Engineer: The target is a phage head-tail joining protein from Alphaproteobacteria, possibly one domain of it: MGDPRLTAKARDKRILIETETGGSDGFGHKPINTEWNAVANPWANIAYGSGSEQREAAQIGGSQTASFAVLNSGETKTVSVRDRIRYPLSDPDPAKWPAWEISAVAELGFNEGFAFTATRVAA

The starting nanobody, numbered sequentially rather than by an antibody scheme, is: QLQLVESGGGLVQAGGSMRLSCAASRNVDNYEVGWHRQAPGKQRELVAKIQFIVLSYADSVKGRFTISRDNTKNTVYLQMNSLKVEDTAVYYCAARKPRLTTDYWGQGTQVTVSS

The predicted pose of the binder on its target:
Amino acid sequence: MGDPRLTAKARDKRILIETETGGSDGFGHKPINTEWNAVANPWANIAYGSGSEQREAAQIGGSQTASFAVLNSGETKTVSVRDRIRYPLSDPDPAKWPAWEISAVAELGFNEGFAFTATRVAA
Amino acid sequence: QLQLVESGGGLVQAGGSMRLSCAASRNVDNYEVGWHRQAPGKQRELVAKIQFIVLSYADSVKGRFTISRDNTKNTVYLQMNSLKVEDTAVYYCAARKPRLTTDYWGQGTQVTVSS
């Protein structure tokens, strides 16, 4: 019935998904600039690539690729390749949370959830 | 369809504390909720906002004001400490769903800080 990545046990990491604002910075009172606003804060299963994939990413500058699996929700169903993921969220300074650029979105099950393929790009 | 009701304003002496409440008519866990203020003759300004685990504050209130929420009560709070006369304003609660452009506003609550 369900994708094994979508069990509550498997979804054991908290992530933040952000959209780049081309609109307001949260109520329309400032000039629009390049900013990121939160759109979802789901629990995710995070799967990294194989050893060969990790070695290739390290060779091209330390970029790391992972798949983030989340449940379908009103927020997560809106996520696209224009959005980014922040993970881990452990640093008390949100500016230091690593960012992951989403390159692909795949549906899991019959509208059960999504897998986001993303590459770590900055801290 | 979303209604916001501010409460907790009033008169307070400089250096004092006050907590504002913004009660929402339904769950706002996935909304961006913010406090704005407008002093006489000034433009309305964002004071603090909360969305999920992300908090932000205007520079003029950092270290003195704290935004928080209680999702069991559909309420967002603004704890205001070390109040100054320049904090005198009508304080408004506003909410907005991510990616949407519709803002919901409360009626405002007056905060007056006397010296």

Where do they meet?

Analyst: The site spans the target's strand residues T19 and A38 to A40, its helical E75 and T78, and loop residues including F27, D83 and W97. All structures and outcomes here are model predictions, untested by experiment.

Engineer: What does N30P/P98L do?

Analyst: Binder N30, in CDR1, hydrogen-bonds to target E75, and P98, in CDR3, rests on target V39. The mutant is predicted to bind worse. It has no reliable placement on the target, and either edit could be responsible.

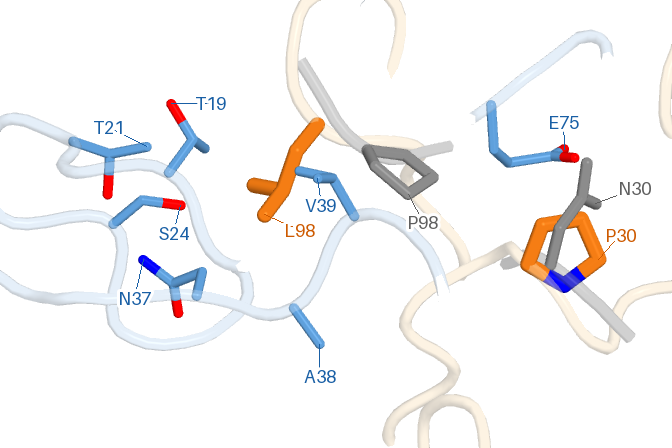
N30P/P98L near target V39 and E75, with old side chains gray, new ones orange and target residues blue. Throughout, dashed lines are the polar contacts of just the one model drawn; the text counts only contacts that most of the models share.

Engineer: And E32R/R99Y?

Analyst: E32, in CDR1, lies against target F27. R99, in CDR3, hydrogen-bonds to target T19 and T78, touches V39 and forms a salt bridge with D83. The pair is predicted to weaken binding. The new contacts are uncertain, but tyrosine cannot supply that salt bridge, which may contribute.

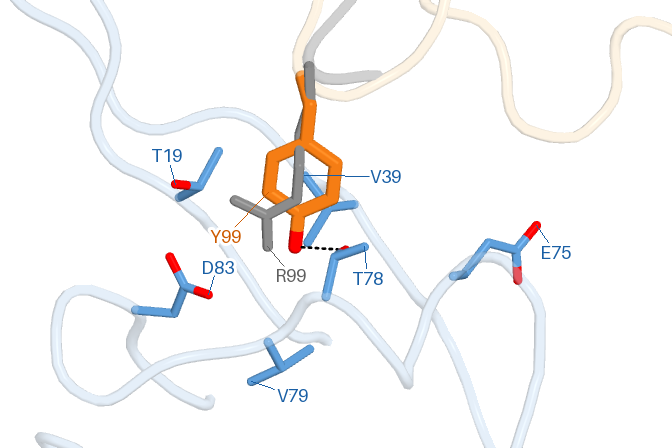
R99Y with target T19, T78 and D83.

Engineer: What about F52Q alone?

Analyst: F52, in CDR2, lies along target A38, V39, A40 and N41. This mutant is far less likely to bind, by the model. No dependable pose emerges; polar glutamine probably cannot replace the ring's broad nonpolar surface.

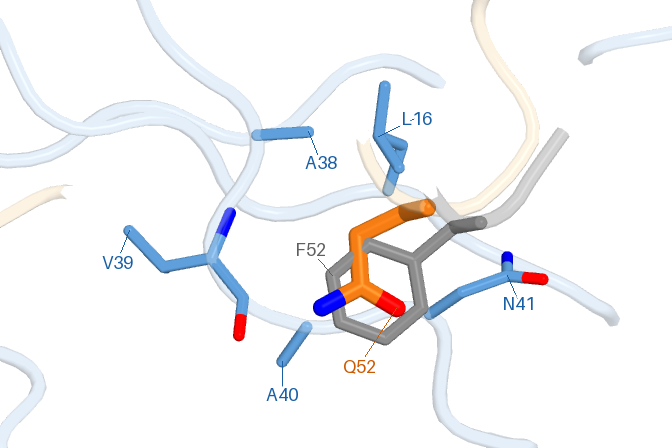
F52Q beside target A38 to N41.

Engineer: How does Q51Y/R99Y fare?

Analyst: Q51, in CDR2, hydrogen-bonds to the backbone of target A38, while binder R99 holds its polar network. The combination is predicted to be very damaging. Its geometry is unresolved, though crowding at position 51 might compound the loss of arginine.

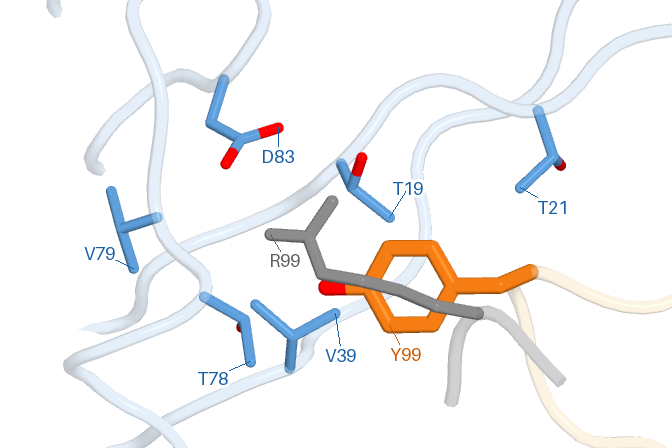
R99Y among target T19, V39, T78 and D83.

Engineer: And I53T/R99H?

Analyst: I53, in CDR2, contacts target L89 and W97, and binder R99 pairs with target D83. The mutant is predicted to bind far worse, with no clear pose. Threonine is less hydrophobic, and histidine is shorter and mostly neutral, so both edits are plausible causes.

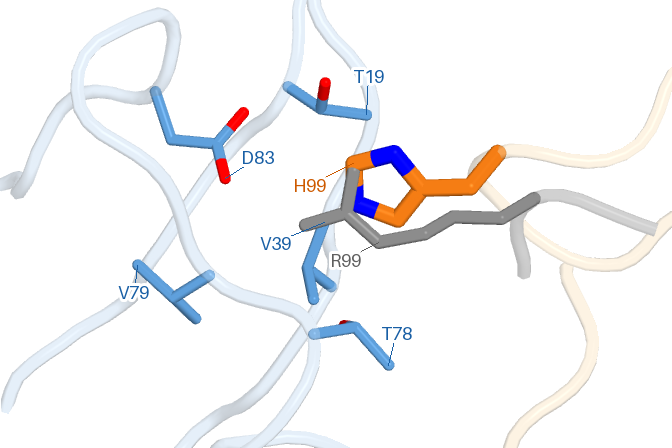
R99H with target T19, T78 and D83.

Engineer: What happens with R96Y/P98V?

Analyst: Both sit in CDR3. R96 hydrogen-bonds to target S24 and leans on target F27, while P98 meets target V39. Together the edits are predicted to be harmful, leaving the placement uncertain. Proline may help shape the loop, but its replacement is not isolated.

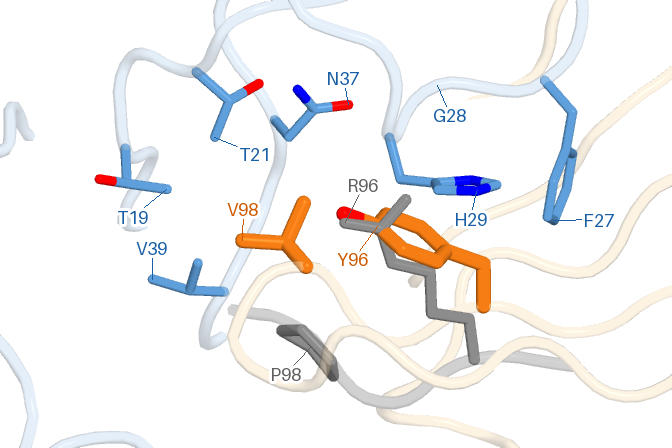
R96Y/P98V near target F27 and V39.

Engineer: And V28T/Q51K?

Analyst: V28, in CDR1, has no consistent target contact; binder Q51 sits on target A38. This pair is predicted to weaken binding greatly. Without a trustworthy pose, a poor fit for long, charged lysine beside the strand is only a guess.

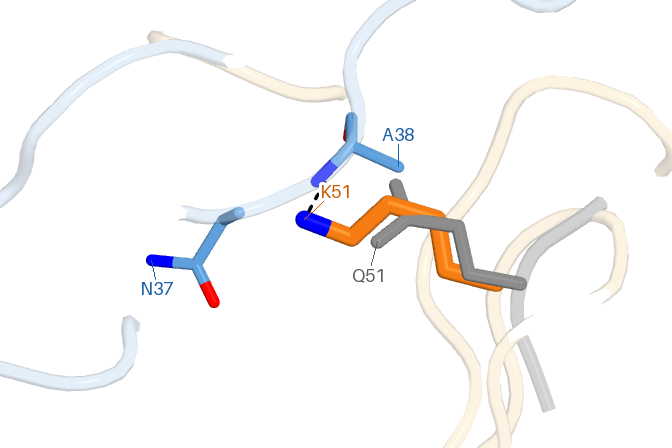
Q51K beside target N37 and A38.

Engineer: What about N30V/Q51V?

Analyst: The binder's two amides hydrogen-bond to target E75 and the A38 backbone, respectively. The mutant is predicted to bind better and replaces the start as the incumbent. The valines touch the same partners without those hydrogen bonds. Compact nonpolar groups may cost less to strip of water, though neither edit can be credited alone.

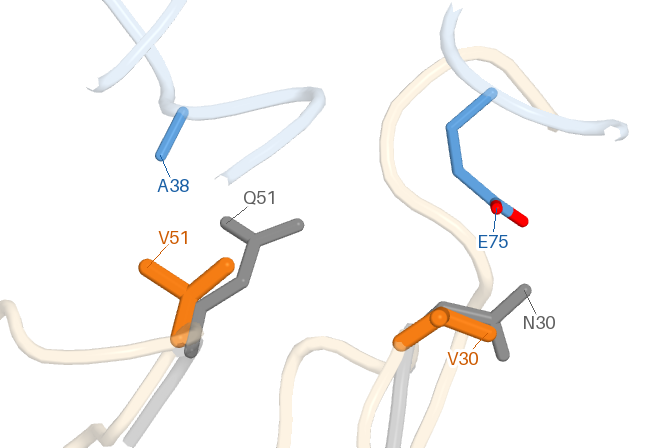
N30V/Q51V with target E75 and A38.

Engineer: On that background, what does A94V do?

Analyst: A94, in CDR3, touches target F27. The edit is predicted to be tolerated, with about the same result, and is not kept. Valine makes no persistent target contact, suggesting that the alanine's contact matters little.

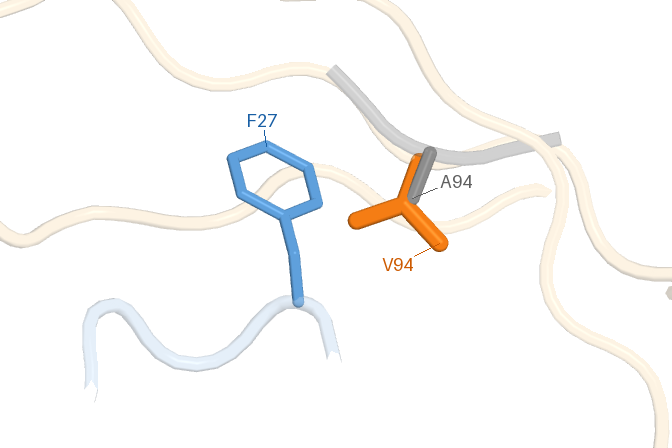
A94V with target F27.

Engineer: And R96S?

Analyst: In the incumbent, binder R96 lies against target G26 and F27 and hydrogen-bonds to the G26 backbone. The mutant is less likely to bind, by the model. Serine only grazes target F27, probably being too short to hold that loop.

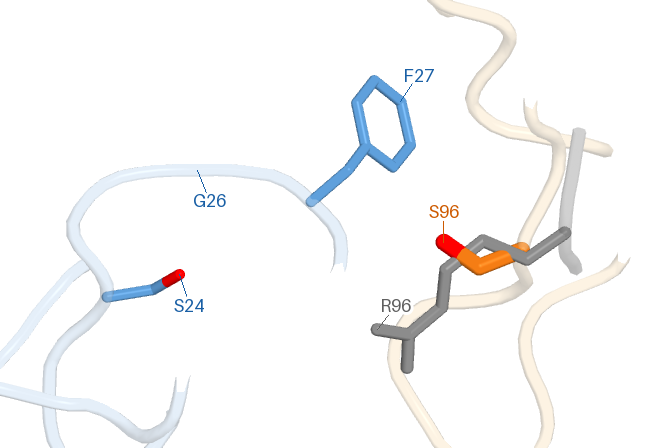
R96S near target S24, G26 and F27.

Engineer: How about V33E/V54P?

Analyst: V33, in CDR1, brushes target F27, and V54, in CDR2, rests on target W97. The pair is predicted to be very harmful, and no convincing pose results. Glutamate might disturb the nanobody's fold, or proline might distort CDR2.

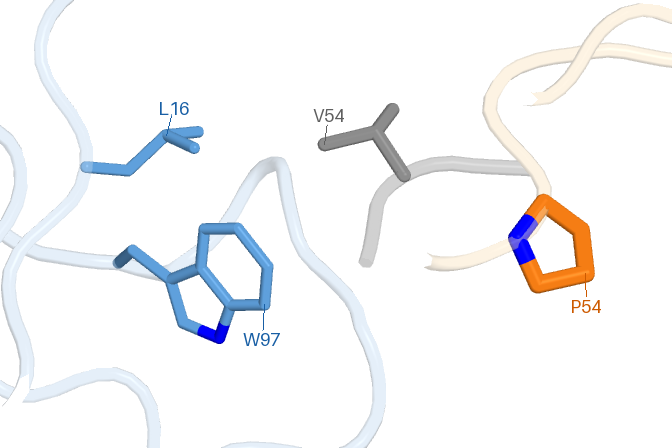
V54P laid onto the earlier design's pose, with target L16 and W97.

Engineer: What does D103R do?

Analyst: D103, in CDR3, makes only glancing contact with target F27. The charge reversal is predicted to strengthen binding and joins N30V/Q51V in the incumbent. The arginine has no stable target partner, the pose shifts, and binder framework residue H36 loses its contact with target F27. These contacts do not explain the gain.

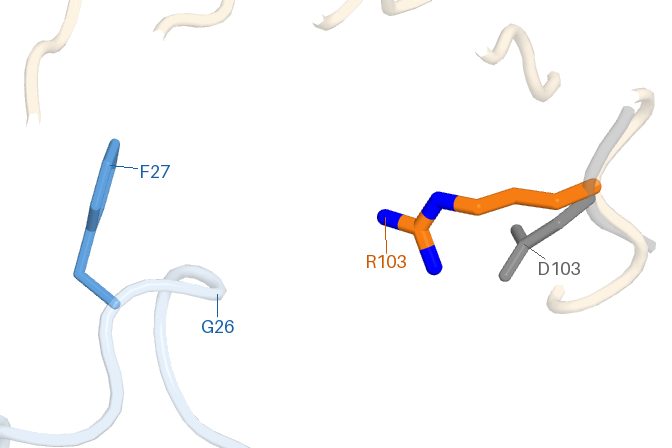
D103R with target G26 and F27.

Engineer: And R99N?

Analyst: Binder R99 still engages target T19, V39, T78 and D83. This mutant is predicted to bind far worse. Asparagine scarcely reaches target T78, and the hydrogen bonds and salt bridge disappear. As a single edit, it points to a need for arginine's length and charge, consistent with the tyrosine and histidine mutants.

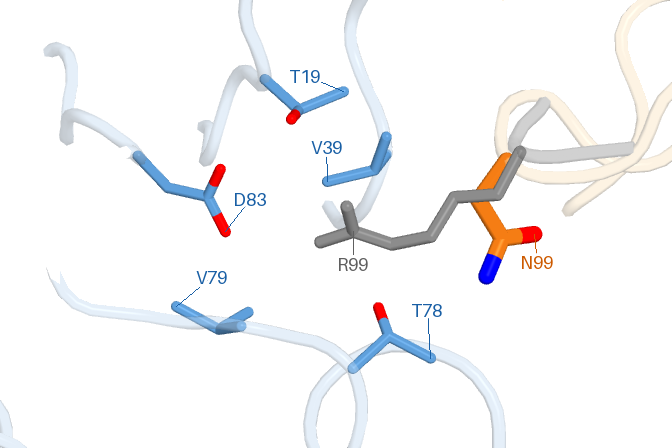
R99N among target T19, V39, T78 and D83.

Engineer: What about V30W/S56T?

Analyst: Binder V30 touches target E75, and S56, in CDR2, touches target F27. The combination is predicted to be very damaging. Tryptophan still meets target E75, while threonine has no lasting contact. Excess bulk at 30 or the lost contact at 56 could account for it.

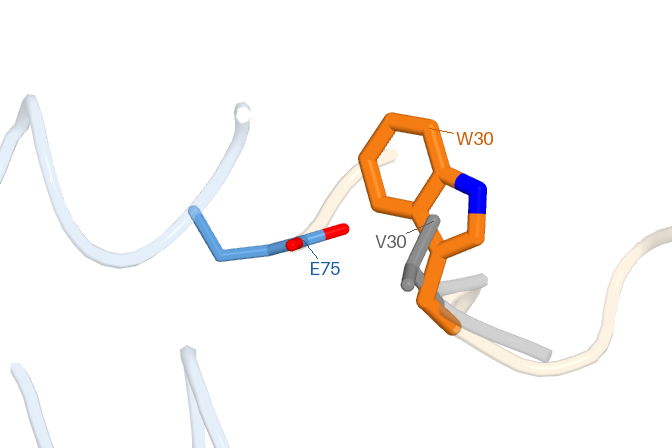
V30W beside target E75.

Engineer: How does F52Y/I53V compare?

Analyst: Binder F52 covers target A38 to N41, and binder I53 sits against target W97. The mutant is predicted to bind worse. Yet tyrosine keeps those partners, adds target L16 and hydrogen-bonds to the target's V39 backbone, while valine retains target W97. The contacts leave this unexplained; burying a hydroxyl or trimming the isoleucine may carry a cost.

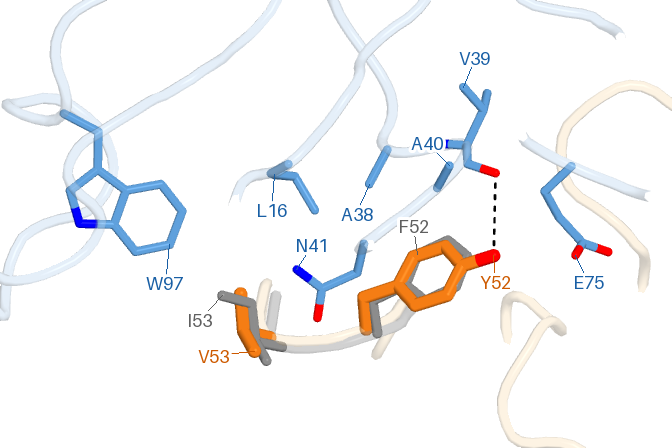
F52Y/I53V with target L16, A38 to N41 and W97.

Engineer: And V30N/V54L?

Analyst: Binder V30 rests on target E75, and binder V54 now only skims target L16 and W97. The pair is predicted to weaken binding. Asparagine regains its hydrogen bond to target E75, and leucine fits against target L16, P94 and W97. A preference for valine at 30 would agree with the other mutants there, but leucine could also be responsible.

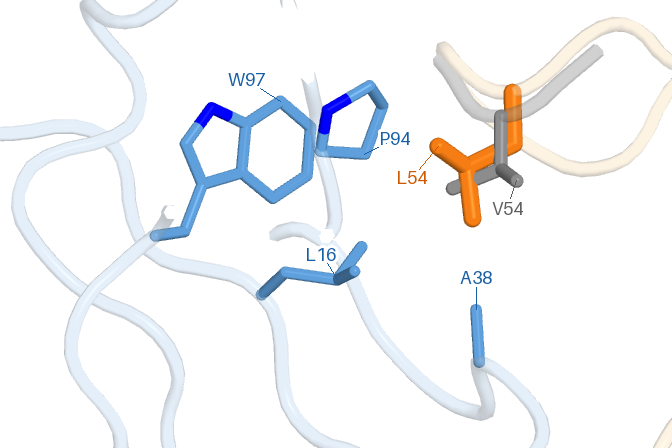
V54L near target L16, P94 and W97.

Engineer: Which design comes out best overall?

Analyst: N30V/Q51V/D103R is predicted to bind far better than the start, with moderate confidence in the modelled interface. Its sequence is: QLQLVESGGGLVQAGGSMRLSCAASRNVDVYEVGWHRQAPGKQRELVAKIVFIVLSYADSVKGRFTISRDNTKNTVYLQMNSLKVEDTAVYYCAARKPRLTTRYWGQGTQVTVSS

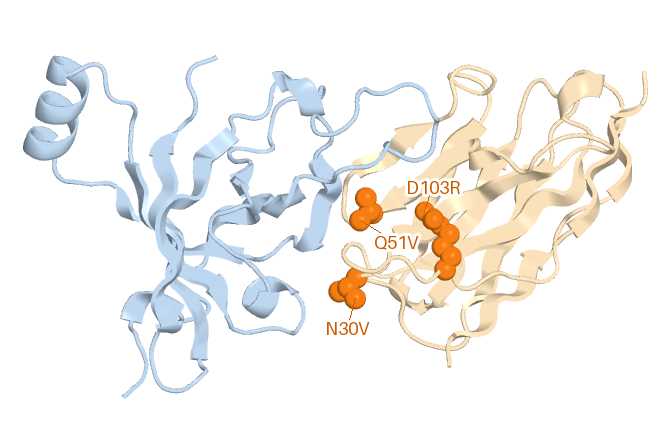
The whole final complex, target pale blue and binder pale orange, with the N30V/Q51V/D103R side chains as orange spheres.

Engineer: So what does this target want from a binder?

Analyst: The predictions most clearly favor two binder anchors: phenylalanine at 52, spread over target A38 to N41, and arginine at 99, reaching target T19, T78 and D83. Around them they favor compact valines at 30 and 51, supported as a pair, and arginine over serine at 96. Arginine is also preferred to aspartate at 103, for unclear reasons.

The best design keeps binder I53 on target W97 and binder P98 on target V39. Its L46, S56 and A58 gather around target F27, and its K49 hydrogen-bonds to the backbone of target D25, though no single edit tests these positions.

The predictions argue against shortening or neutralizing R99 and against trading the F52 ring for an amide. More tentatively, since the edits come in pairs, they disfavor bulky residues at 30 or 51, lysine at 51, and new prolines in CDR1 or CDR2. Extra hydrogen bonds or contacts do not by themselves mean better predicted binding.